# Side-chain replacements in a minibinder against a DUF4364 protein

The target was a DUF4364 domain-containing protein from Eubacteriales, possibly a single domain of it: MQAETLMLYKLIVLYILDKVDFPLTNGQLTNFILEKEYTNYFSIQQTISELIDDQYISAETIRNSSLYQITDSGKETLSFFCNTIAQAIRDDIDIYLKEHKYSLREEVSTLADYFEVKKDEFITHLRVMEGSSAIIDLKLSVPTEREANLICNNWKQKSSDIYTYVISSLIAD

The starting binder was a helical miniprotein of 78 residues: INMDFRALERRAGRMTDEERLRNARQALREIEASEPTSQQYADAANLLLALAKHAKDPRIKDQIRQANAPIALRSLLR

Predicted structure:
């Protein structure tokens, strides 16, 4: 693949991640770019890998999914070369995001992960995101992996009620 | 590449603006004169971001950012 063509794909990924202002999954990035037929799956994955290697984007792994977010270096690089992205491509991205940004955010706004810190101790990490910021960021220690899994599996359904309960309880008095 | 980009990044807050600009321009020269690795490109970019962040004179801050654009271009095209 030509270096100039790969550069264009890098700038497209940076543009998307900068415009949404919250992390996206690999599938979310890939599906839009494939739908518009800008390039193929292999080229998209190469683009993402090189952006990570150059630290223009960062990756976080959540229960076997990767979430990507633009870095400050990525934002600065995009600012230098954003005008080299054809206006038609920028318009496609802007229209897509205007139509789908809410649903994209909803898909990744509730995050749950856990990790074993020592024998018989698991830390669950439960978040509700608003943009790139967490409105809930909670760590709970439990003694079994089964409990950690149950907490993570129930987090999306229960997080709103938990947030409301905690806030009302702490503001009271 | 003779500069230690990471060490200079850690010192960016303790430099004068003139030192920051000089280091940014030297980093660009060393990048242009070599075949940097991906890590060296990333380290140079991070150095220039830190130098620009700490620069107090807006003109010097802008000149540091202008030095970063060629580094970013070479990284994107490698």
């Amino acid at each position: 693949m030509q270096a100039e063509t790969l550069m264009l794909y890098k700038l497209i990924v940076l543009y998307i991640l900068d415009k949404v202002d919250f992390p996206l999954t690999n599938g979310q990035l890939t599906n839009f770019i494939l739908e518009k037929e800008y390039t193929n799956y292999f080229s998209i994955q190469q683009t993402i890998s090189e952006l990570i290697d150059d630290q223009y984007i960062s990756a976080e792994t959540i229960r076997n999914s990767s979430l990507y977010q633009i870095t400050d270096s990525g934002k600065e690089t995009l600012s230098f070369f954003c005008n080299t992205i054809a206006q038609a491509i920028r318009d496609d991205i802007d229209i897509y995001l205007k139509e789908h940004k809410y649903s994209l955010r909803e898909e990744v706004s509730t995050l749950a992960d856990y990790f074993e810190v020592k024998k018989d101790e698991f830390i669950t990490h439960l978040r509700v995101m608003e943009g790139s910021s967490a409105i809930i960021d909670l760590k709970l220690s439990v003694p079994t992996e089964r409990e950690a899994n149950l907490i993570c599996n129930n987090w999306k359904q229960k997080s709103s009620d938990i947030y409301t309960y905690v806030i009302s309880s702490l503001i009271a008095d | 590449i003779n500069m230690d980009f990471r060490a200079l990044e850690r010192r960016a807050g303790r430099m004068t603006d003139e030192e920051r600009l000089r280091n940014a321009r030297q980093a660009l020269r060393e990048i242009e004169a070599s075949e940097p690795t991906s890590q060296q490109y990333a380290d140079a970019a991070n150095l220039l971001l830190a130098l620009a962040k700490h620069a107090k004179d807006p003109r010097i801050k802008d000149q540091i950012r202008q030095a970063n654009a060629p580094i970013a271009l070479r990284s994107l095209l490698r």

The site was mostly helical. Target Met7, Tyr56, Thr77, Phe80 and Phe81 offered a largely nonpolar surface, accompanied by the polar Lys10, Asp54, Gln55, Asp72, Ser73 and Glu76. The binder's fourth helix made most of the starting contacts, with support from its third helix and terminal Arg78.

All structures and outcomes here were computed, and none of the binders was made or assayed. Each design was built from, and compared with, the best one so far, called the parent.

## Leu49Asn/Ala72Ile

Leu49Asn/Ala72Ile was predicted to bind worse. In the third helix, Leu49 had rested against target Asp72, Ser73 and Glu76, whereas asparagine only grazed the latter two. In the fourth, Ile72 kept alanine's contacts with target Thr77 and Phe80 and added Phe81, but binder Asn68 lost its contact with Phe80. The new packing apparently did not repay the losses, and the parent was retained.

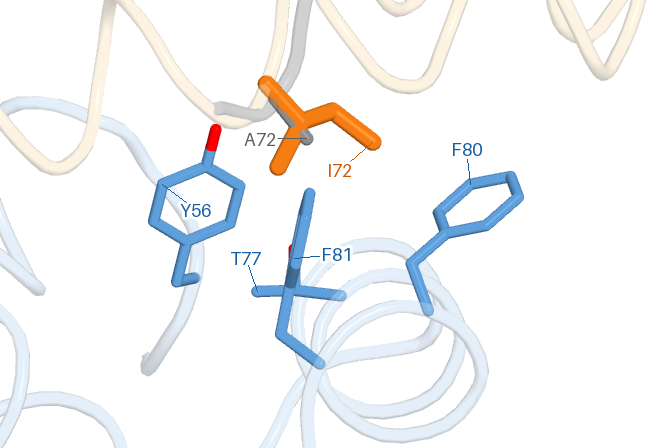
Ala72Ile near target Tyr56, Thr77, Phe80 and Phe81, with the old side chain gray, the new one orange and target residues blue. In every panel, a dashed line is a polar contact in that particular model; a bond that most other predictions lack is treated as absent in the text.

## Ser38Asn/Arg65Lys

Predicted binding was weaker with Ser38Asn/Arg65Lys, and the pair was dropped. Before and after, position 38 in the third helix only brushed target Asp53 and Asp54, as position 65 in the fourth did target Glu76 and Phe80. Binder Leu49 lost contact with target Asp72, but the contacts otherwise offered little explanation.

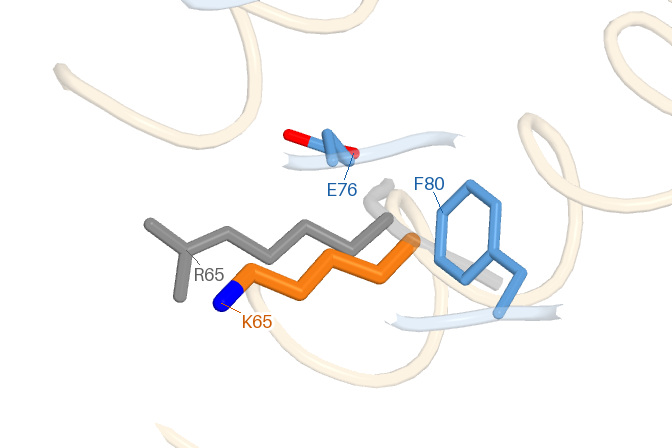
Arg65Lys beside target Glu76 and Phe80.

## Ala67Val/Pro70Gly

Ala67Val/Pro70Gly was expected to reduce affinity greatly and was discarded. Neither fourth-helix residue had touched the target consistently, yet the variant could not be placed on it reliably. The cause may have lain within the binder, since valine branches close to the backbone and glycine is much more flexible than proline.

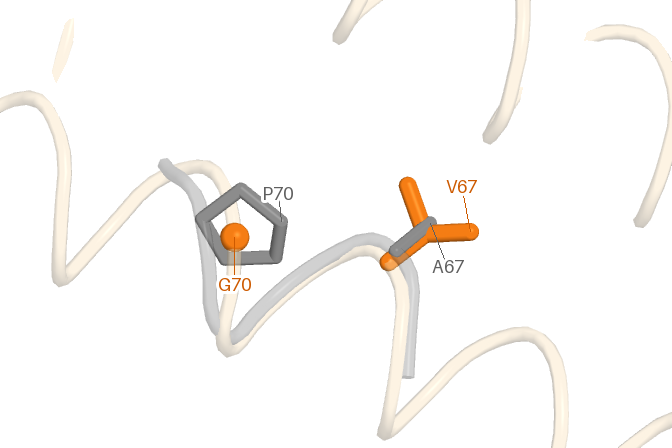
Ala67Val/Pro70Gly overlaid on the parent's pose, with no target residue near enough to draw.

## Ala72Phe/Ser75Gln

Ala72Phe/Ser75Gln left predicted binding about the same, so the parent stayed. Phe72 retained contact with target Thr77 and Phe80, reached Glu76 and Tyr56, and formed a backbone hydrogen bond with Tyr56. A turn further along, Gln75 traded serine's hydrogen bond to target Tyr56 for packing against Asp54 and Tyr56. Binder Leu49 and Asn68 lost contact with target Asp72 and Phe80, respectively, so gains and losses may have cancelled.

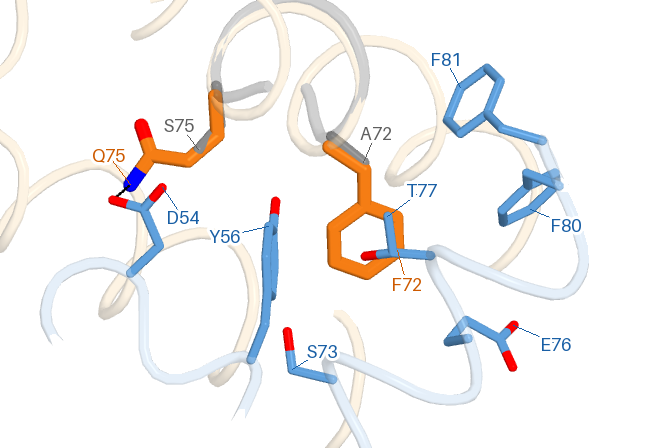
Ala72Phe/Ser75Gln among target Asp54, Tyr56, Glu76, Thr77 and Phe80.

## Arg65Met/Leu76Met

The Arg65Met/Leu76Met design was predicted to bind far worse and was set aside. Near the end of the fourth helix, Leu76 had nestled among target Met7, Lys10, Tyr56, Thr77 and Phe81, with a backbone hydrogen bond to Lys10. No dependable binding arrangement emerged for the variant. Flexible, unbranched methionine may have fitted this pocket less well, although the charge at binder position 65 was also removed.

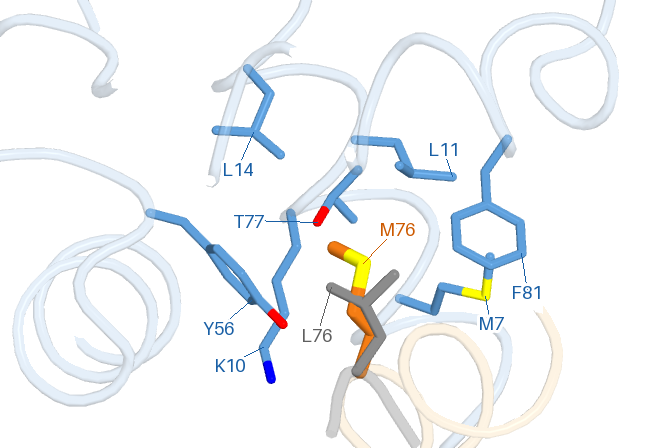
Leu76Met among target Met7, Lys10, Tyr56, Thr77 and Phe81.

## Leu73Arg/Leu76Ala

With Leu73Arg/Leu76Ala, predicted binding was much weaker, and neither replacement was kept. Leu73 had lain against target Met7 and Phe81, both shared with binder Leu76. The variant's position was uncertain, plausibly because arginine brought charge to a nonpolar patch while alanine was too small to fill the adjoining pocket.

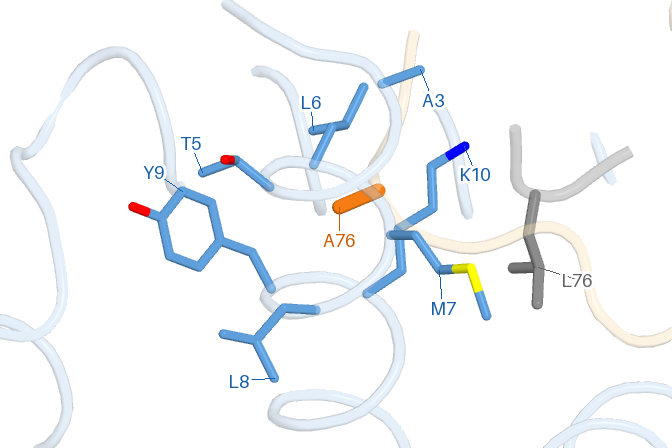
Leu76Ala overlaid on the parent's pose, near target Ala3, Leu6, Met7 and Lys10.

## Asn46Tyr/Leu76Tyr

Asn46Tyr/Leu76Tyr was expected to reduce affinity sharply, leaving the parent in place. Third-helix Asn46 had only skimmed target Gln55 and Ser73, whereas Leu76 had been closely surrounded. The variant gave no trustworthy complex. A rigid, hydroxyl-bearing ring may have suited the leucine pocket poorly, though the tyrosine at position 46 could have contributed.

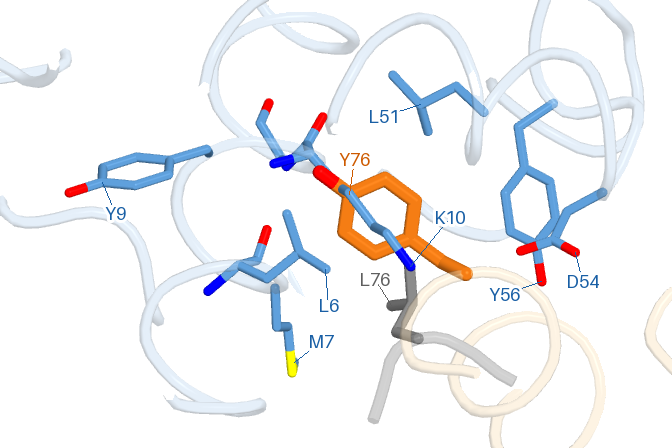
Leu76Tyr overlaid on the parent's pose, near target Met7, Lys10, Leu11, Asp54 and Tyr56.

## Ala33Ser/Ala45Leu

Ala33Ser/Ala45Leu was expected to enhance affinity, and this design became the parent. Position 33, in the second helix, had no lasting target contact as either residue. In the third helix, Ala45 had scarcely reached target Ser73, but leucine packed against target Tyr56. Binder Gln39 also gained a hydrogen bond to target Gln55, and binder Arg65 settled against target Phe80. Nonpolar contact with the tyrosine ring was the likelier source of the gain, but the replacements were not tried separately.

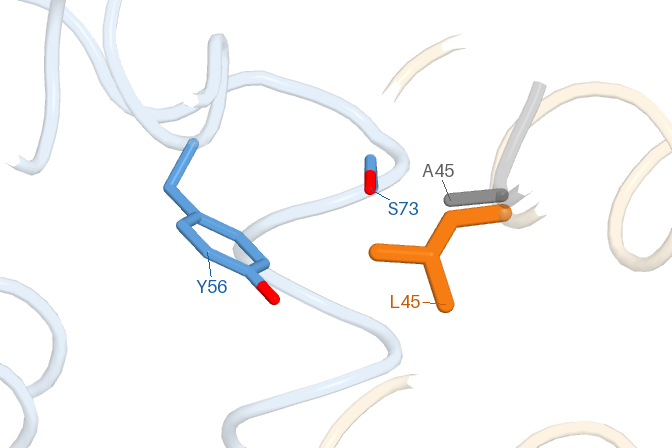
Ala45Leu beside target Tyr56 and Ser73.

## Asn68Phe/Ser75His

Predicted binding was stronger with Asn68Phe/Ser75His, and both replacements were carried forward. Asn68 had touched only target Phe80, while phenylalanine spread across Ser73, Glu76, Thr77 and Phe80. His75 preserved serine's hydrogen bond to target Tyr56, added one to Asp54 and packed against both, as its polar ring is equipped to do. Together these gains seemed to outweigh the loss of the backbone hydrogen bond between binder Leu76 and target Lys10.

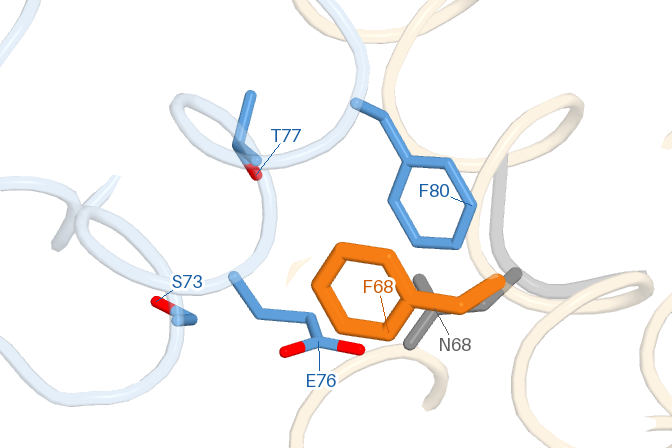
Asn68Phe against target Ser73, Glu76, Thr77 and Phe80.

## Leu45Trp/Arg65Val

Leu45Trp/Arg65Val was predicted to bind far worse than the new parent and was dropped. In that parent, Arg65 formed a salt bridge with target Glu76, hydrogen-bonded to Ser79 and lay against Phe80. Valine could supply neither polar interaction, and tryptophan may have been too bulky where Leu45 met target Tyr56. Both reasons remained tentative because the variant had no reliable placement.

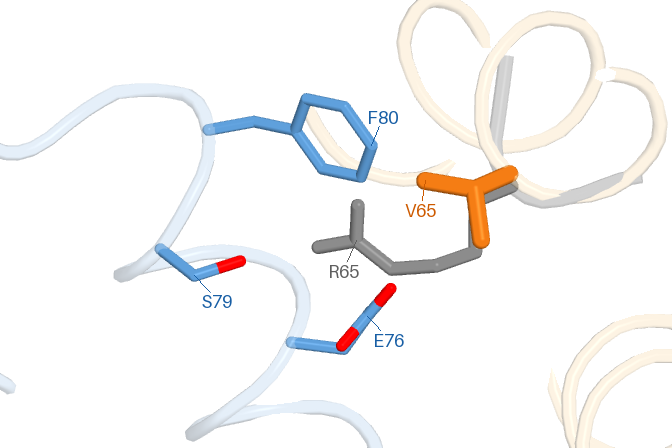
Arg65Val overlaid on the parent's pose, near target Glu76, Ser79 and Phe80.

## Arg65Phe/Arg78Asn

A large drop in affinity was expected from Arg65Phe/Arg78Asn, which was not adopted. The arginines had formed salt bridges with target Glu76 and Asp54, respectively, and without them the binder's orientation was unresolved. Neutral side chains presumably complemented these acidic residues less well.

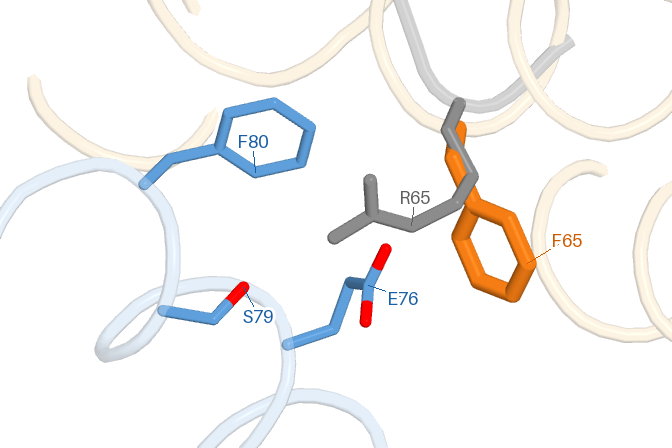
Arg65Phe overlaid on the parent's pose, beside target Glu76, Ser79 and Phe80.

## Ser38His/Leu49Lys

Ser38His/Leu49Lys made predicted binding much weaker, and the parent stood. There, Ser38 hydrogen-bonded to target Asp54, and Leu49 covered target Asp72, Ser73 and Glu76. Although lysine might seem a natural partner for those acids, no convincing complex resulted. Leucine's packing may have mattered more than charge, or histidine may not have fitted in serine's place.

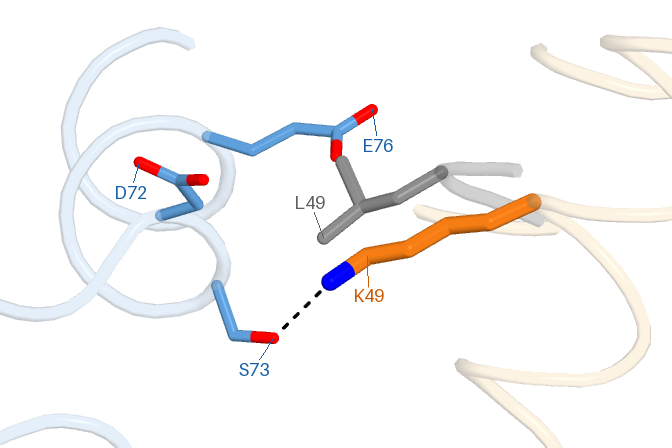
Leu49Lys near target Asp72, Ser73 and Glu76.

## Leu49Tyr/Phe68Ile

The Leu49Tyr/Phe68Ile design was predicted to bind much worse and was discarded. Of the earlier contacts, Tyr49 kept only target Glu76, and Ile68 only target Phe80. Binder Ala42 and Leu45 parted from target Gln55 and Tyr56, and binder Arg65 lost its salt bridge. The backbone hydrogen bond from binder Leu76 to target Lys10 returned, but the wider losses suggested a poorly seated third helix.

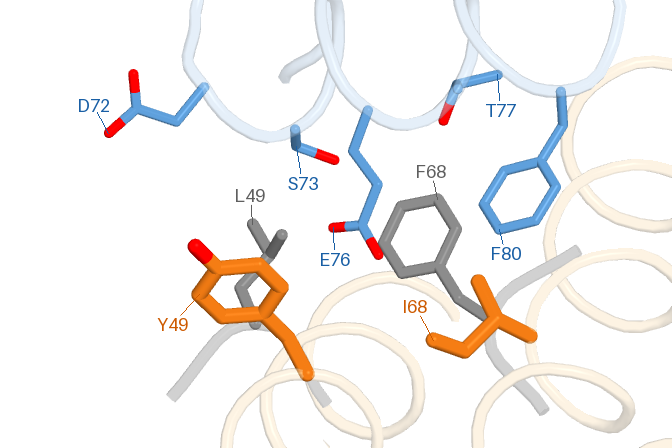
Leu49Tyr/Phe68Ile facing target Asp72, Ser73, Glu76, Thr77 and Phe80.

## Phe68Asn/Arg78Gly

Phe68Asn/Arg78Gly was expected to reduce affinity substantially, so neither change was kept. Restoring asparagine shrank the broad contact at position 68 to target Phe80 alone, and glycine removed the terminal salt bridge with target Asp54. Either loss, or both, could have been responsible.

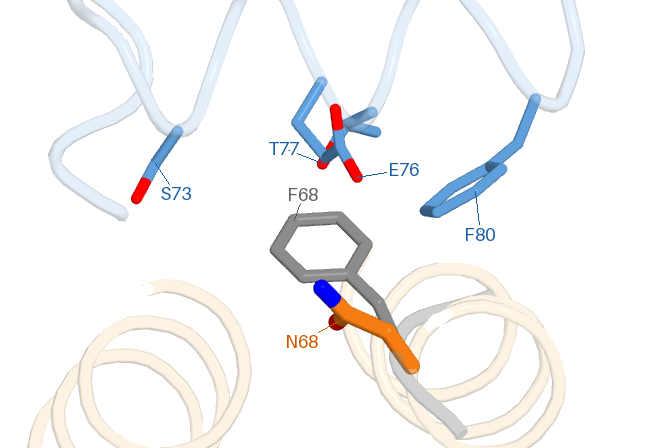
Phe68Asn beside target Ser73, Glu76, Thr77 and Phe80.

## Ala69Thr/Leu73Ser

For Ala69Thr/Leu73Ser, predicted binding was far weaker, and the parent was retained. Fourth-helix Ala69 had touched target Phe80, and Leu73 had covered target Met7 and Phe81. The variant could not be positioned with confidence, perhaps because both replacements presented hydroxyl groups to a hydrophobic surface.

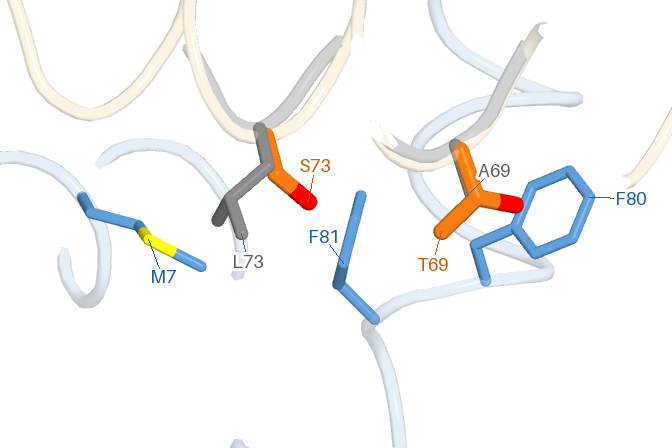
Ala69Thr/Leu73Ser overlaid on the parent's pose, near target Met7, Phe80 and Phe81.

## Arg65Asn/Ala72Leu

Arg65Asn/Ala72Leu was predicted to bind far worse and was not carried forward. Its bound arrangement was uncertain, but short, neutral asparagine could not reproduce arginine's salt bridge to target Glu76. Leucine may also have crowded the spot where Ala72 met target Thr77. Size alone was a doubtful explanation, however, because phenylalanine had been tolerated there in an earlier parent.

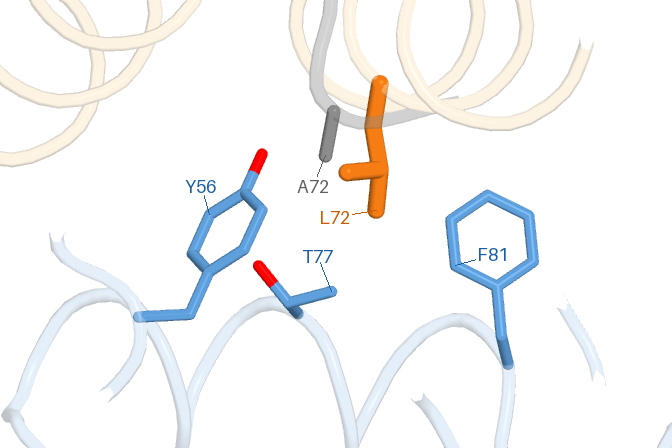
Ala72Leu near target Tyr56, Thr77 and Phe81.

## The resulting binder and the target's preferences

The best design carried Ala33Ser/Ala45Leu/Asn68Phe/Ser75His. It was predicted to bind far better than the starting binder, through a confidently modelled interface.

Its sequence was: INMDFRALERRAGRMTDEERLRNARQALREIESSEPTSQQYADALNLLLALAKHAKDPRIKDQIRQAFAPIALRHLLR

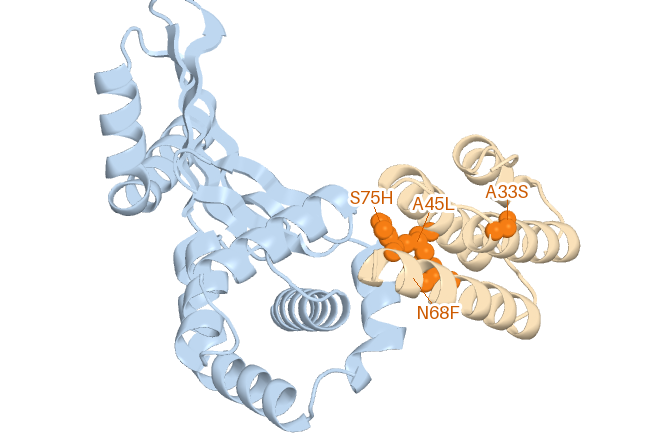
The whole final complex, with the target pale blue, the binder pale orange and side chains that differ from the start as orange spheres.

The predictions favored a hydrophobic face on the binder's fourth helix. Leu76 occupied the pocket around target Met7, Tyr56 and Phe81, flanked by binder Leu73 and Leu77, while aromatic Phe68 and small Ala69 and Ala72 covered the region of target Thr77 and Phe80. On the third helix, they favored medium-sized aliphatic side chains, with Leu45 against target Tyr56 and Leu49 across target Asp72, Ser73 and Glu76.

Around this core, the favored side chains were polar. Binder Arg65 and Arg78 paired with target Glu76 and Asp54, and binder Ser38, Gln39 and His75 supplied hydrogen bonds to the target stretch from Asp54 to Tyr56.

The predictions argued against reshaping binder Leu76 or Leu49, making position 73 polar, shrinking Phe68, replacing either interface arginine, or changing Ala67 and Pro70 to valine and glycine. Because every design altered two positions, each of these preferences was inferred from paired changes.